Target, the Clp protease ClpP from Lactobacillus (possibly one domain of it): MVTIPMNGEVIPSDYADVYDYLGYESINPKAVKQALNEANGSDVELEINSPGGYVDAGSEIYTALKEYPGKVTAKITGQACSAASWIALAADRVEMSPTAQMMIHSCLL

Starting design, a 70-residue minibinder: SNLYSYDITVIVRDEGGVQLGKLIVRLKDFPDPDSNKKKIRKAQKALRSLLKEMYGEKVKVTFEVEELSN

Computed backbone of the complex, before any changes:
């Protein structure tokens, strides 16, 4: 089983260099697709702690996860809000503990 | 000391009954069965709202809840 950490704001891939420079954790479609390619059909666990972010980036990640041939489990380690709740719901299984939160903030299109 | 876990099976269908999506949401290691019933209903309400945002307001969302054995 391969673990993919998903911490911080959901951003377009083009913003990743700026976020890295500023020291902010982020989630972007290019990095997720690369991690899925490296997992090569093995089962994956997403460890999600994210307030959300850009809807278009979240939608791109959602599609990549739905097309992934291995089993996807989303473990909410802190929060999955906004676009991150979309990402979590792309999984085959979502696991939550009592301290984790999945909040419905509108995913504005 | 006793901890309780639940699987909520979630199915999304269009108005014609065609399945659009399916997932299992696990609530793991919750401490109080009486308050857990309220938390399950809250989770179902949140899931319905979110899934209607994603798939459209006219979709039908159904739930089946199973308490897991330790």
């Amino acid at each position: 089983m391969v673990t993919i950490p998903m911490n911080g704001e959901v951003i377009p891939s083009d913003y990743a260099d700026v976020y890295d420079y500023l020291g902010y954790e982020s989630i972007n479609p290019k990095a997720v697709k690369q991690a899925l390619n490296e997992a090569n059909g093995s089962d994956v666990e997403l460890e999600i702690n994210s307030p959300g972010g850009y809807v278009d980036a979240g939608s791109e990640i959602y599609t990549a996860l739905k097309e992934y041939p291995g089993k996807v489990t989303a473990k909410i380690t802190g929060q999955a809000c906004s676009a991150a709740s979309w990402i979590a719901l792309a999984a085959d299984r979502v696991e939550m503990s009592p301290t984790a939160q999945m909040m419905i903030h509108s995913c504005l299109l | 000391s006793n901890l309780y876990s639940y699987d909520i099976t979630v199915i999304v269908r269009d108005e014609g009954g065609v399945q659009l999506g399916k997932l299992i949401v696990r609530l793991k290691d919750f401490p109080d069965p009486d308050s857990n019933k309220k938390k399950i209903r809250k989770a179902q309400k949140a899931l319905r709202s979110l899934l209607k945002e994603m798939y459209g307001e006219k979709v039908k969302v159904t739930f089946e809840v199973e308490e897991l054995s330790n």

Every structure and outcome below was computed, and none was measured in an assay.

## Trial 1

The starting design, as the first reference, received p.Ile24Arg and p.Lys28Thr in its second strand. Ile24 had made backbone hydrogen bonds with target Asp92 and Val94 and packed against Arg93. Lys28 had formed a salt bridge with target Glu95 and a backbone bond with Met96.

The pair was predicted to weaken binding severely and was dropped. No reliable complex emerged. Charge repulsion beside target Arg93 and loss of the salt bridge were both possible causes.

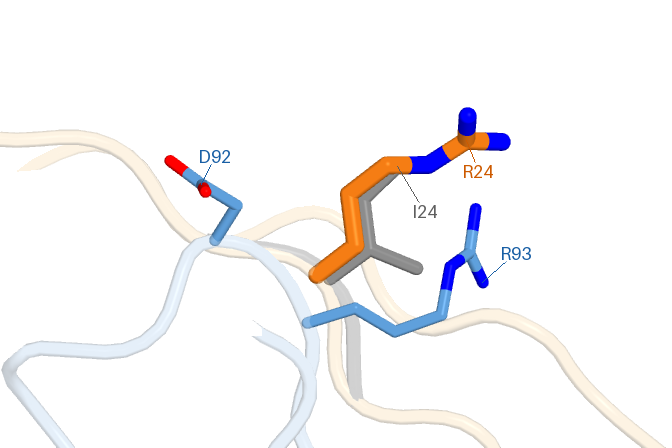
p.Ile24Arg near target Asp92 and Arg93, with the old side chain in gray, the new in orange and target residues in blue. Dashes in these pictures mark polar contacts in a single prediction; the text follows the consensus of the predictions, so the two can differ.

## Trial 2

The substitutions p.Ile24Thr and p.Leu27Ala shrank two side chains on that strand, which had rested against target Arg93 and Met96, respectively.

Predicted binding was greatly reduced, and the reference stayed. The binder's placement was too uncertain to assign contacts. Alanine may have left a gap over target Met96, though neither substitution was tested alone.

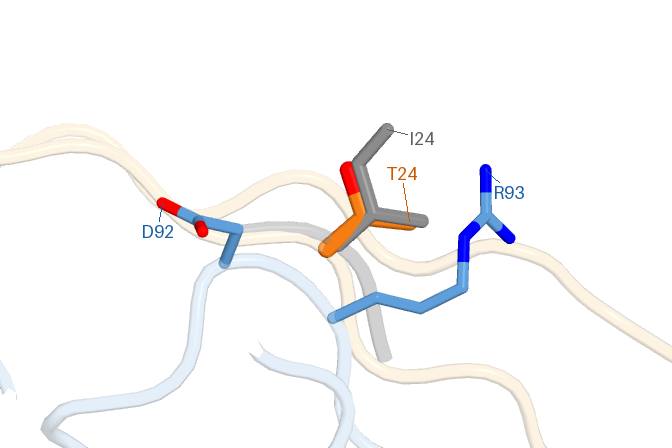
p.Ile24Thr beside target Asp92 and Arg93.

## Trial 3

Also on the second strand came p.Leu23Ser and p.Val25Ile. Leu23 had packed against target Leu89, while Val25 had only grazed Val94.

The variant was expected to be a weaker binder and was set aside. Ser23 hydrogen-bonded to the backbone of target Ala91, and Ile25 packed against Val94. Target Leu89 gained binder Leu47 but lost both position 23 and Met54, so the new polar bond may have been a poor exchange for hydrophobic cover.

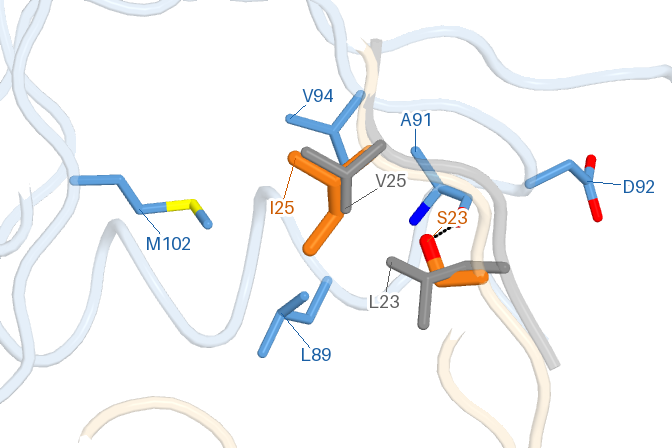
p.Leu23Ser and p.Val25Ile with target Leu89, Ala91, Asp92, Val94 and Met102.

## Trial 4

This trial combined p.Asp7Val in the first strand with p.Ala46Arg in the helix. Asp7 had formed a salt bridge with target Arg93, and Ala46 had no consistent contact.

The pair ranked far worse and was discarded. No dependable binding mode was found. Valine could not have kept the salt bridge, and arginine may have suited the nearby, largely nonpolar target surface poorly.

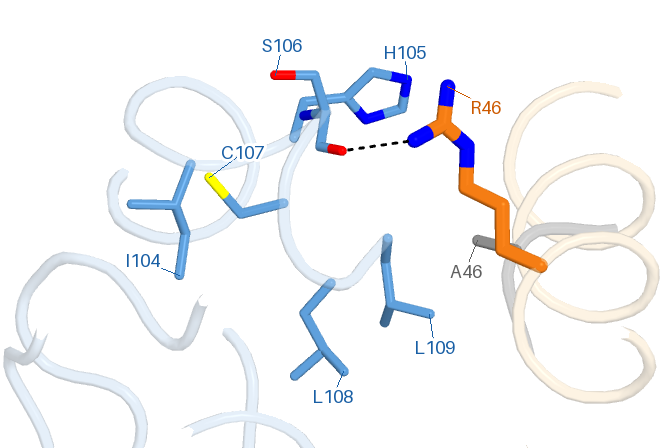
p.Ala46Arg near the target stretch from Ile104 to Leu109.

## Trial 5

Larger, aromatic side chains entered with p.Ile24Trp and p.Leu51Phe. Strand residue Ile24 had lain against target Arg93, and helix residue Leu51 against Leu89.

Together they were predicted to impair binding sharply, and neither was kept. Trp24 preserved the backbone bonds and the Arg93 contact, but Phe51 had no stable partner. Binder Leu23 and Met54 also left target Leu89, while binder Lys42 reached the target's C-terminal residues. Added bulk probably disturbed the packing around Leu89.

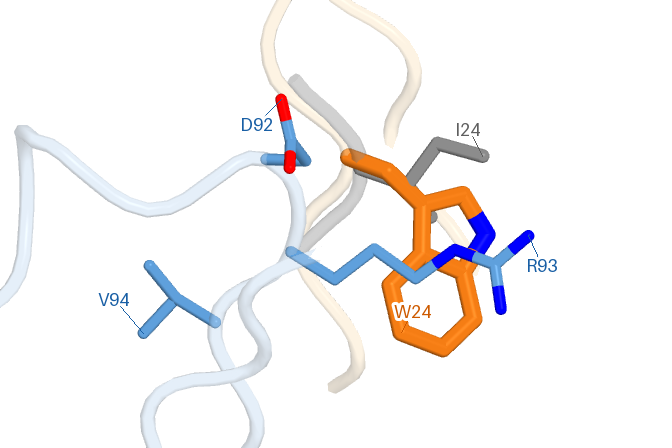
p.Ile24Trp with target Asp92, Arg93 and Val94.

## Trial 6

Here p.Phe30Asp accompanied p.Ala46Arg. Phe30, in the loop after the second strand, had packed against target Ser97 and Pro98, whereas Ala46 had no regular partner.

A much weaker binder was expected, so the reference stood. The complex could not be placed with confidence. Aspartate was an unlikely replacement for a ring lying against proline, but Arg46, shared with trial 4, was equally suspect.

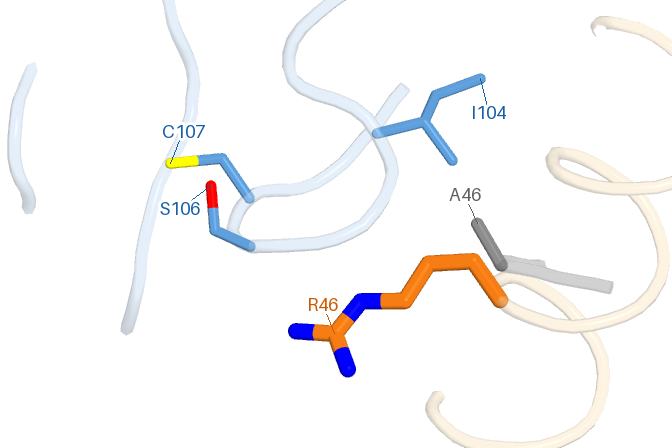
p.Ala46Arg near target Ile104, Ser106 and Cys107.

## Trial 7

The next substitutions were p.Leu23Phe, at a strand position touching target Leu89, and p.Ala46Ile, at the helix position without a lasting contact.

Predicted binding was reduced, and the pair was not adopted. Phe23 packed against target Leu89 and Asp92, and Ile46 against His105 and Leu109, while binder Ile24 lost its packing on Arg93. The contacts offered no clear explanation.

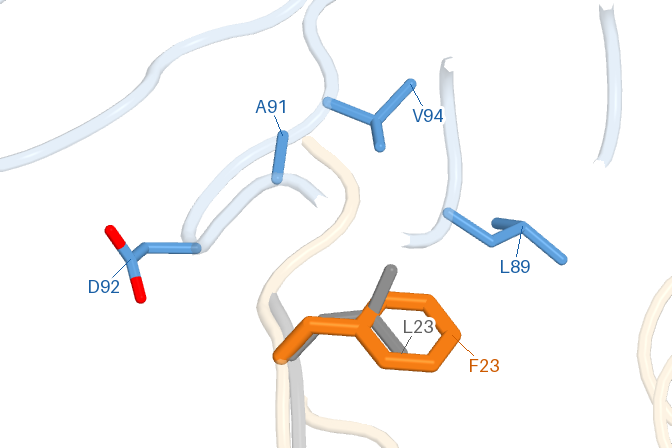
p.Leu23Phe among target Leu89, Ala91, Asp92 and Val94.

## Trial 8

This time p.Ala46Ile was made alone, again replacing the helix alanine that had no steady hold on the target.

It was predicted to strengthen binding and became the reference. Ile46 made no persistent contact either, and binder Ile24 again lost its packing on target Arg93, so the contacts did not account for the gain. The comparison did identify Phe23 as the liability in trial 7, perhaps because its rigid ring fitted less well than leucine.

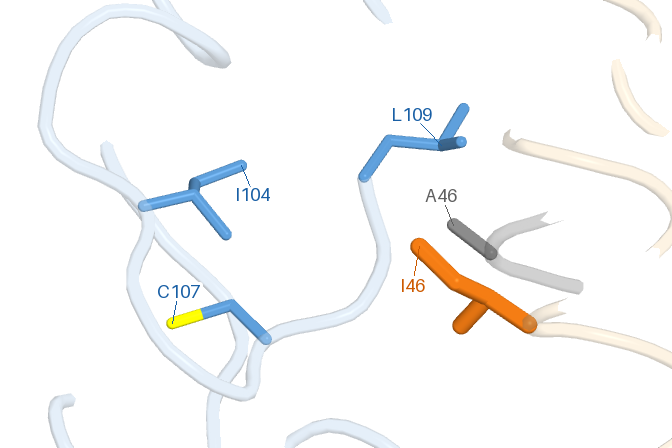
p.Ala46Ile near target Ile104, Cys107 and Leu109.

## Trial 9

The Ile46 reference received p.Arg26Tyr and p.Met54Ile. Arg26 had made strand backbone bonds with target Val94 and Met96, with its charge close to Arg93. Met54, in the helix, had packed against target Tyr62, Trp86 and Leu89.

Predicted binding was improved, and both were carried forward. Tyr26 kept the backbone bonds and packed against target Arg93 and Glu95, while Ile54 retained methionine's partners. Binder Ile24 regained target Arg93, and Ile46 reached Leu108. Relief of charge repulsion was a plausible reason, although Ile54 may have contributed.

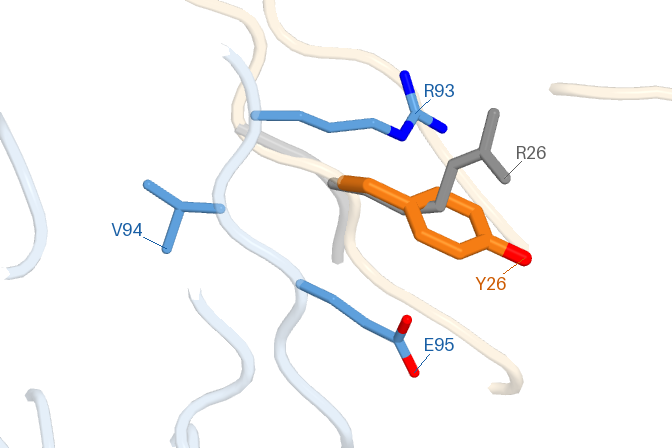
p.Arg26Tyr alongside target Arg93, Val94 and Glu95.

## Trial 10

Now p.Ile24Thr was paired with p.Ala43Leu. Ile24 had packed against target Arg93, and helix residue Ala43 had just brushed His105.

The variant ranked better and became the reference. Thr24 kept the backbone bonds and hydrogen-bonded to target Arg93, and Leu43 packed against Met96. Binder Ile46 and Leu50 gained target Met102, and Leu47 gained Leu89, while contacts with Gln101 and His105 disappeared. The helix seemed to have settled onto the hydrophobic surface, though credit could not be divided. Threonine's tolerance here cast suspicion on Ala27 in trial 2.

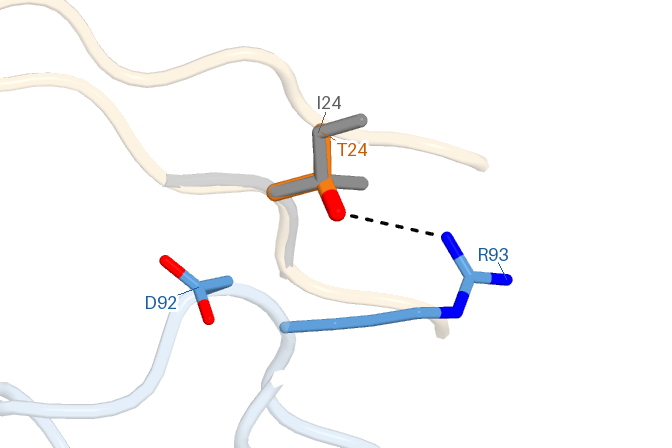
p.Ile24Thr next to target Asp92 and Arg93.

## Trial 11

The single substitution p.Leu50Phe altered a helix residue that had packed against target Ser85, Leu89, Met102 and Ile104.

It was predicted to impair binding and was rejected. Phe50 kept target Leu89 and Ile104 and reached Trp86, but lost Ser85 and Met102. Binder Leu43 and Ile46 came away from the target methionines, and Thr24 lost its hydrogen bond to Arg93. The ring was probably too bulky for the helix to sit closely.

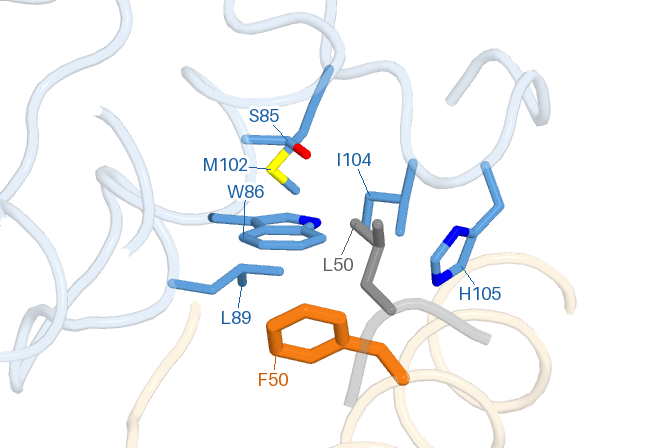
p.Leu50Phe amid target Ser85, Trp86, Leu89, Met102, Ile104 and His105.

## Trial 12

This trial introduced p.Gly21Lys in the second strand and p.Ser49Ile in the helix. Gly21 had no stable contact, and Ser49 had only skimmed target Ile104.

Predicted binding was essentially unchanged, and the reference was retained. Lys21 hydrogen-bonded to the backbone of target Ala90 and Ala91, Ile49 packed against Ile104, and binder Tyr55 bonded to target Tyr62. These additions may have been too exposed to solvent to matter.

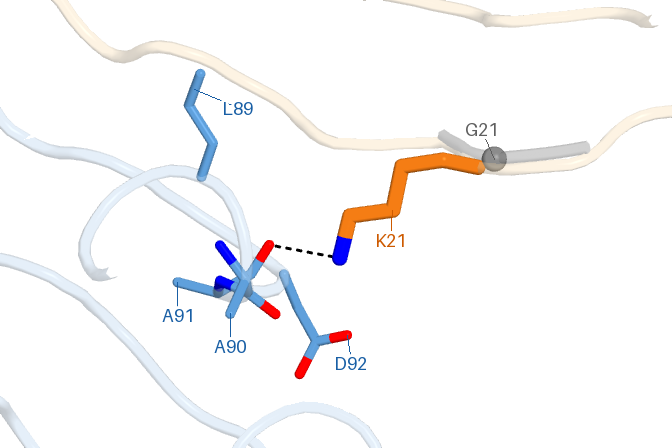
p.Gly21Lys beside target Leu89, Ala90, Ala91 and Asp92.

## Trial 13

Next, p.Gly21Lys was combined with p.Lys42Glu, a charge reversal in the helix. Neither original residue had consistently touched the target.

The variant ranked about level with the reference and did not replace it. Lys21 again bonded to the backbone of target Ala90 and Ala91, while Glu42 found no steady partner. Charge at position 42 appeared to matter little.

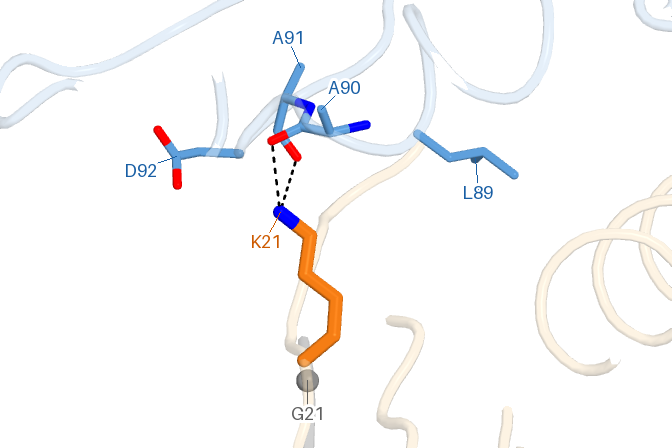
p.Gly21Lys near the target stretch from Leu89 to Asp92.

## Trial 14

Methionine entered twice, through p.Leu23Met and p.Phe30Met. Strand residue Leu23 had rested on target Leu89, and loop residue Phe30 on Ser97 and Pro98.

The pair was predicted to weaken binding greatly and was dropped. Met23 touched target Leu89 and Val94, and Met30 touched Pro98 and Gln101. Binder Pro31 lost target Pro98, and both Ile46 and Leu50 lost Met102. Flexible side chains may have held the interface less precisely, so hydrophobicity alone seemed insufficient.

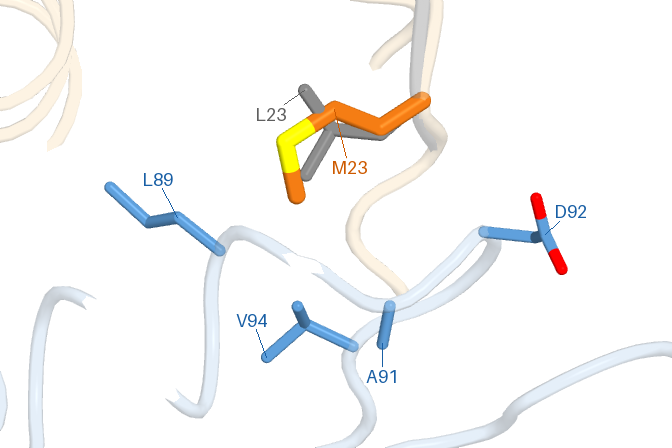
p.Leu23Met with target Leu89, Ala91, Asp92 and Val94.

## Trial 15

The helix received p.Lys39Leu and p.Leu43Ile. Lys39 had hydrogen-bonded to the backbone of target Pro98, and Leu43 had packed against Met96.

This was expected to be a far weaker binder and was not kept. Leu39 packed against target Gln101 but could not supply the hydrogen bond, and Ile43 had no lasting contact. Binder Pro31 and Ile46 lost target Pro98 and Met102, respectively. Isoleucine, branching nearer the backbone, may have lacked leucine's reach, but either substitution could have been responsible.

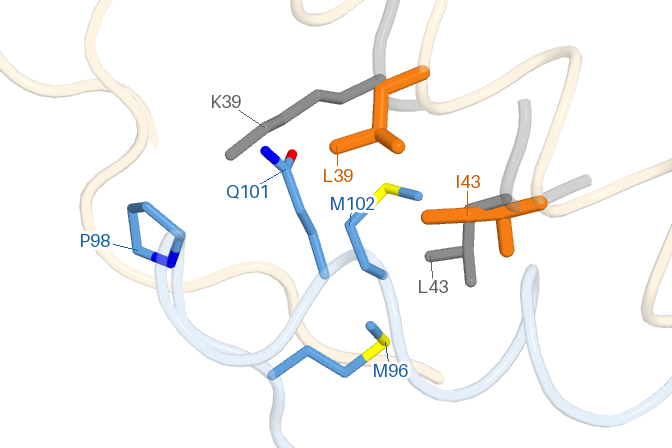
p.Lys39Leu and p.Leu43Ile with target Met96, Pro98, Gln101 and Met102.

## Trial 16

Here p.Gly21Lys came with p.Leu50Ile. Gly21 had no regular partner, whereas Leu50 had contacted target Ser85, Leu89, Met102 and Ile104.

Predicted binding stayed about the same, as did the choice of reference. Lys21 repeated its hydrogen bonds, and Ile50 kept all of leucine's partners, although binder Ile54 lost target Leu89. Position 50 apparently accepted a leucine-sized aliphatic side chain more readily than a ring.

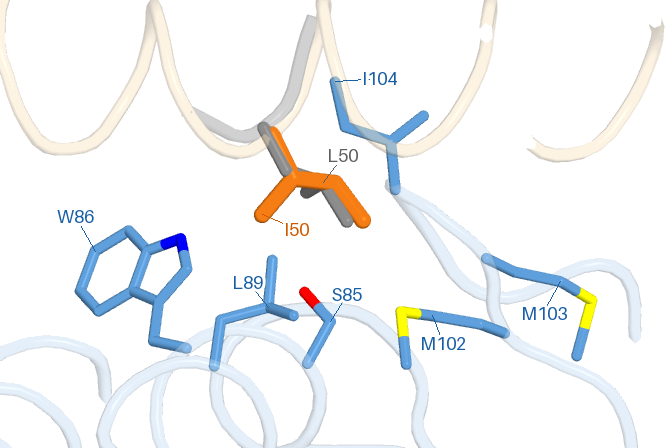
p.Leu50Ile among target Ser85, Trp86, Leu89, Met102, Met103 and Ile104.

## Trial 17

The substitutions were p.Tyr26Ser and p.Asp29Lys. Tyr26 had packed against target Arg93 and Glu95, while loop residue Asp29 had scarcely met Pro98.

The variant ranked much the same and was not carried forward. Ser26 kept the backbone bonds and the contact with target Glu95, and hydrogen-bonded to Arg93 as binder Thr24 lost its own bond there. Lys29 remained marginal. The ring thus seemed dispensable, consistent with charge removal having helped in trial 9.

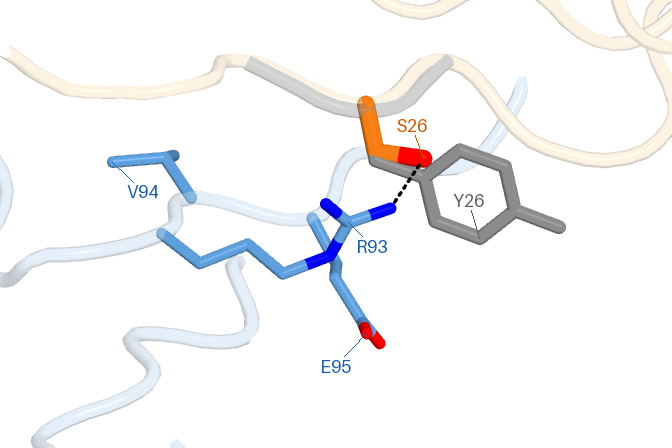
p.Tyr26Ser alongside target Arg93, Val94 and Glu95.

## What the predictions favored

The best design came from trial 10 and carried p.Ile24Thr, p.Arg26Tyr, p.Ala43Leu, p.Ala46Ile and p.Met54Ile. It had a confidently modelled interface and was expected to be a much stronger binder than the starting design.

Final sequence: SNLYSYDITVIVRDEGGVQLGKLTVYLKDFPDPDSNKKKIRKLQKILRSLLKEIYGEKVKVTFEVEELSN

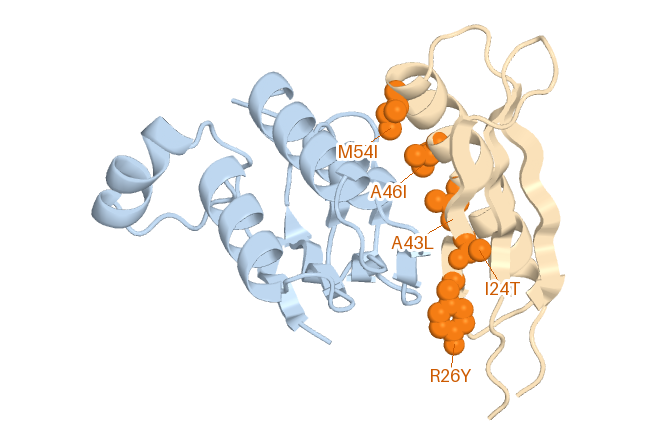
The whole final complex, with the target in pale blue, the binder in pale orange and side chains that differ from the start as orange spheres.

The predictions favored a binder strand paired through backbone bonds from positions 24, 26 and 28 to target Asp92, Val94 and Met96. Around target Arg93, they favored binder Asp7 for a salt bridge and neutral, hydrogen-bonding side chains: threonine at 24, and tyrosine or serine at 26.

The hydrophobic surface was best served by medium aliphatic side chains: binder Leu23, Leu47 and Leu51 on target Leu89, Leu27 and Leu43 on Met96, Ile46 on Met102, leucine or isoleucine at 50 between Leu89, Met102 and Ile104, and Ile54 against Tyr62 and Trp86. Binder Phe30 and Lys39 held target Pro98 by packing and a hydrogen bond. Extra contacts from binder positions 21 and 49 brought no predicted gain.

The clearest things to avoid were phenylalanine at binder positions 23 and 50. On evidence from paired substitutions only, the predictions also disfavored arginine at 24, 26 or 46, added aromatic bulk at 24 or 51, other replacements of Leu23, and giving up Asp7, Leu27, Lys28, Phe30, Lys39 or Leu43.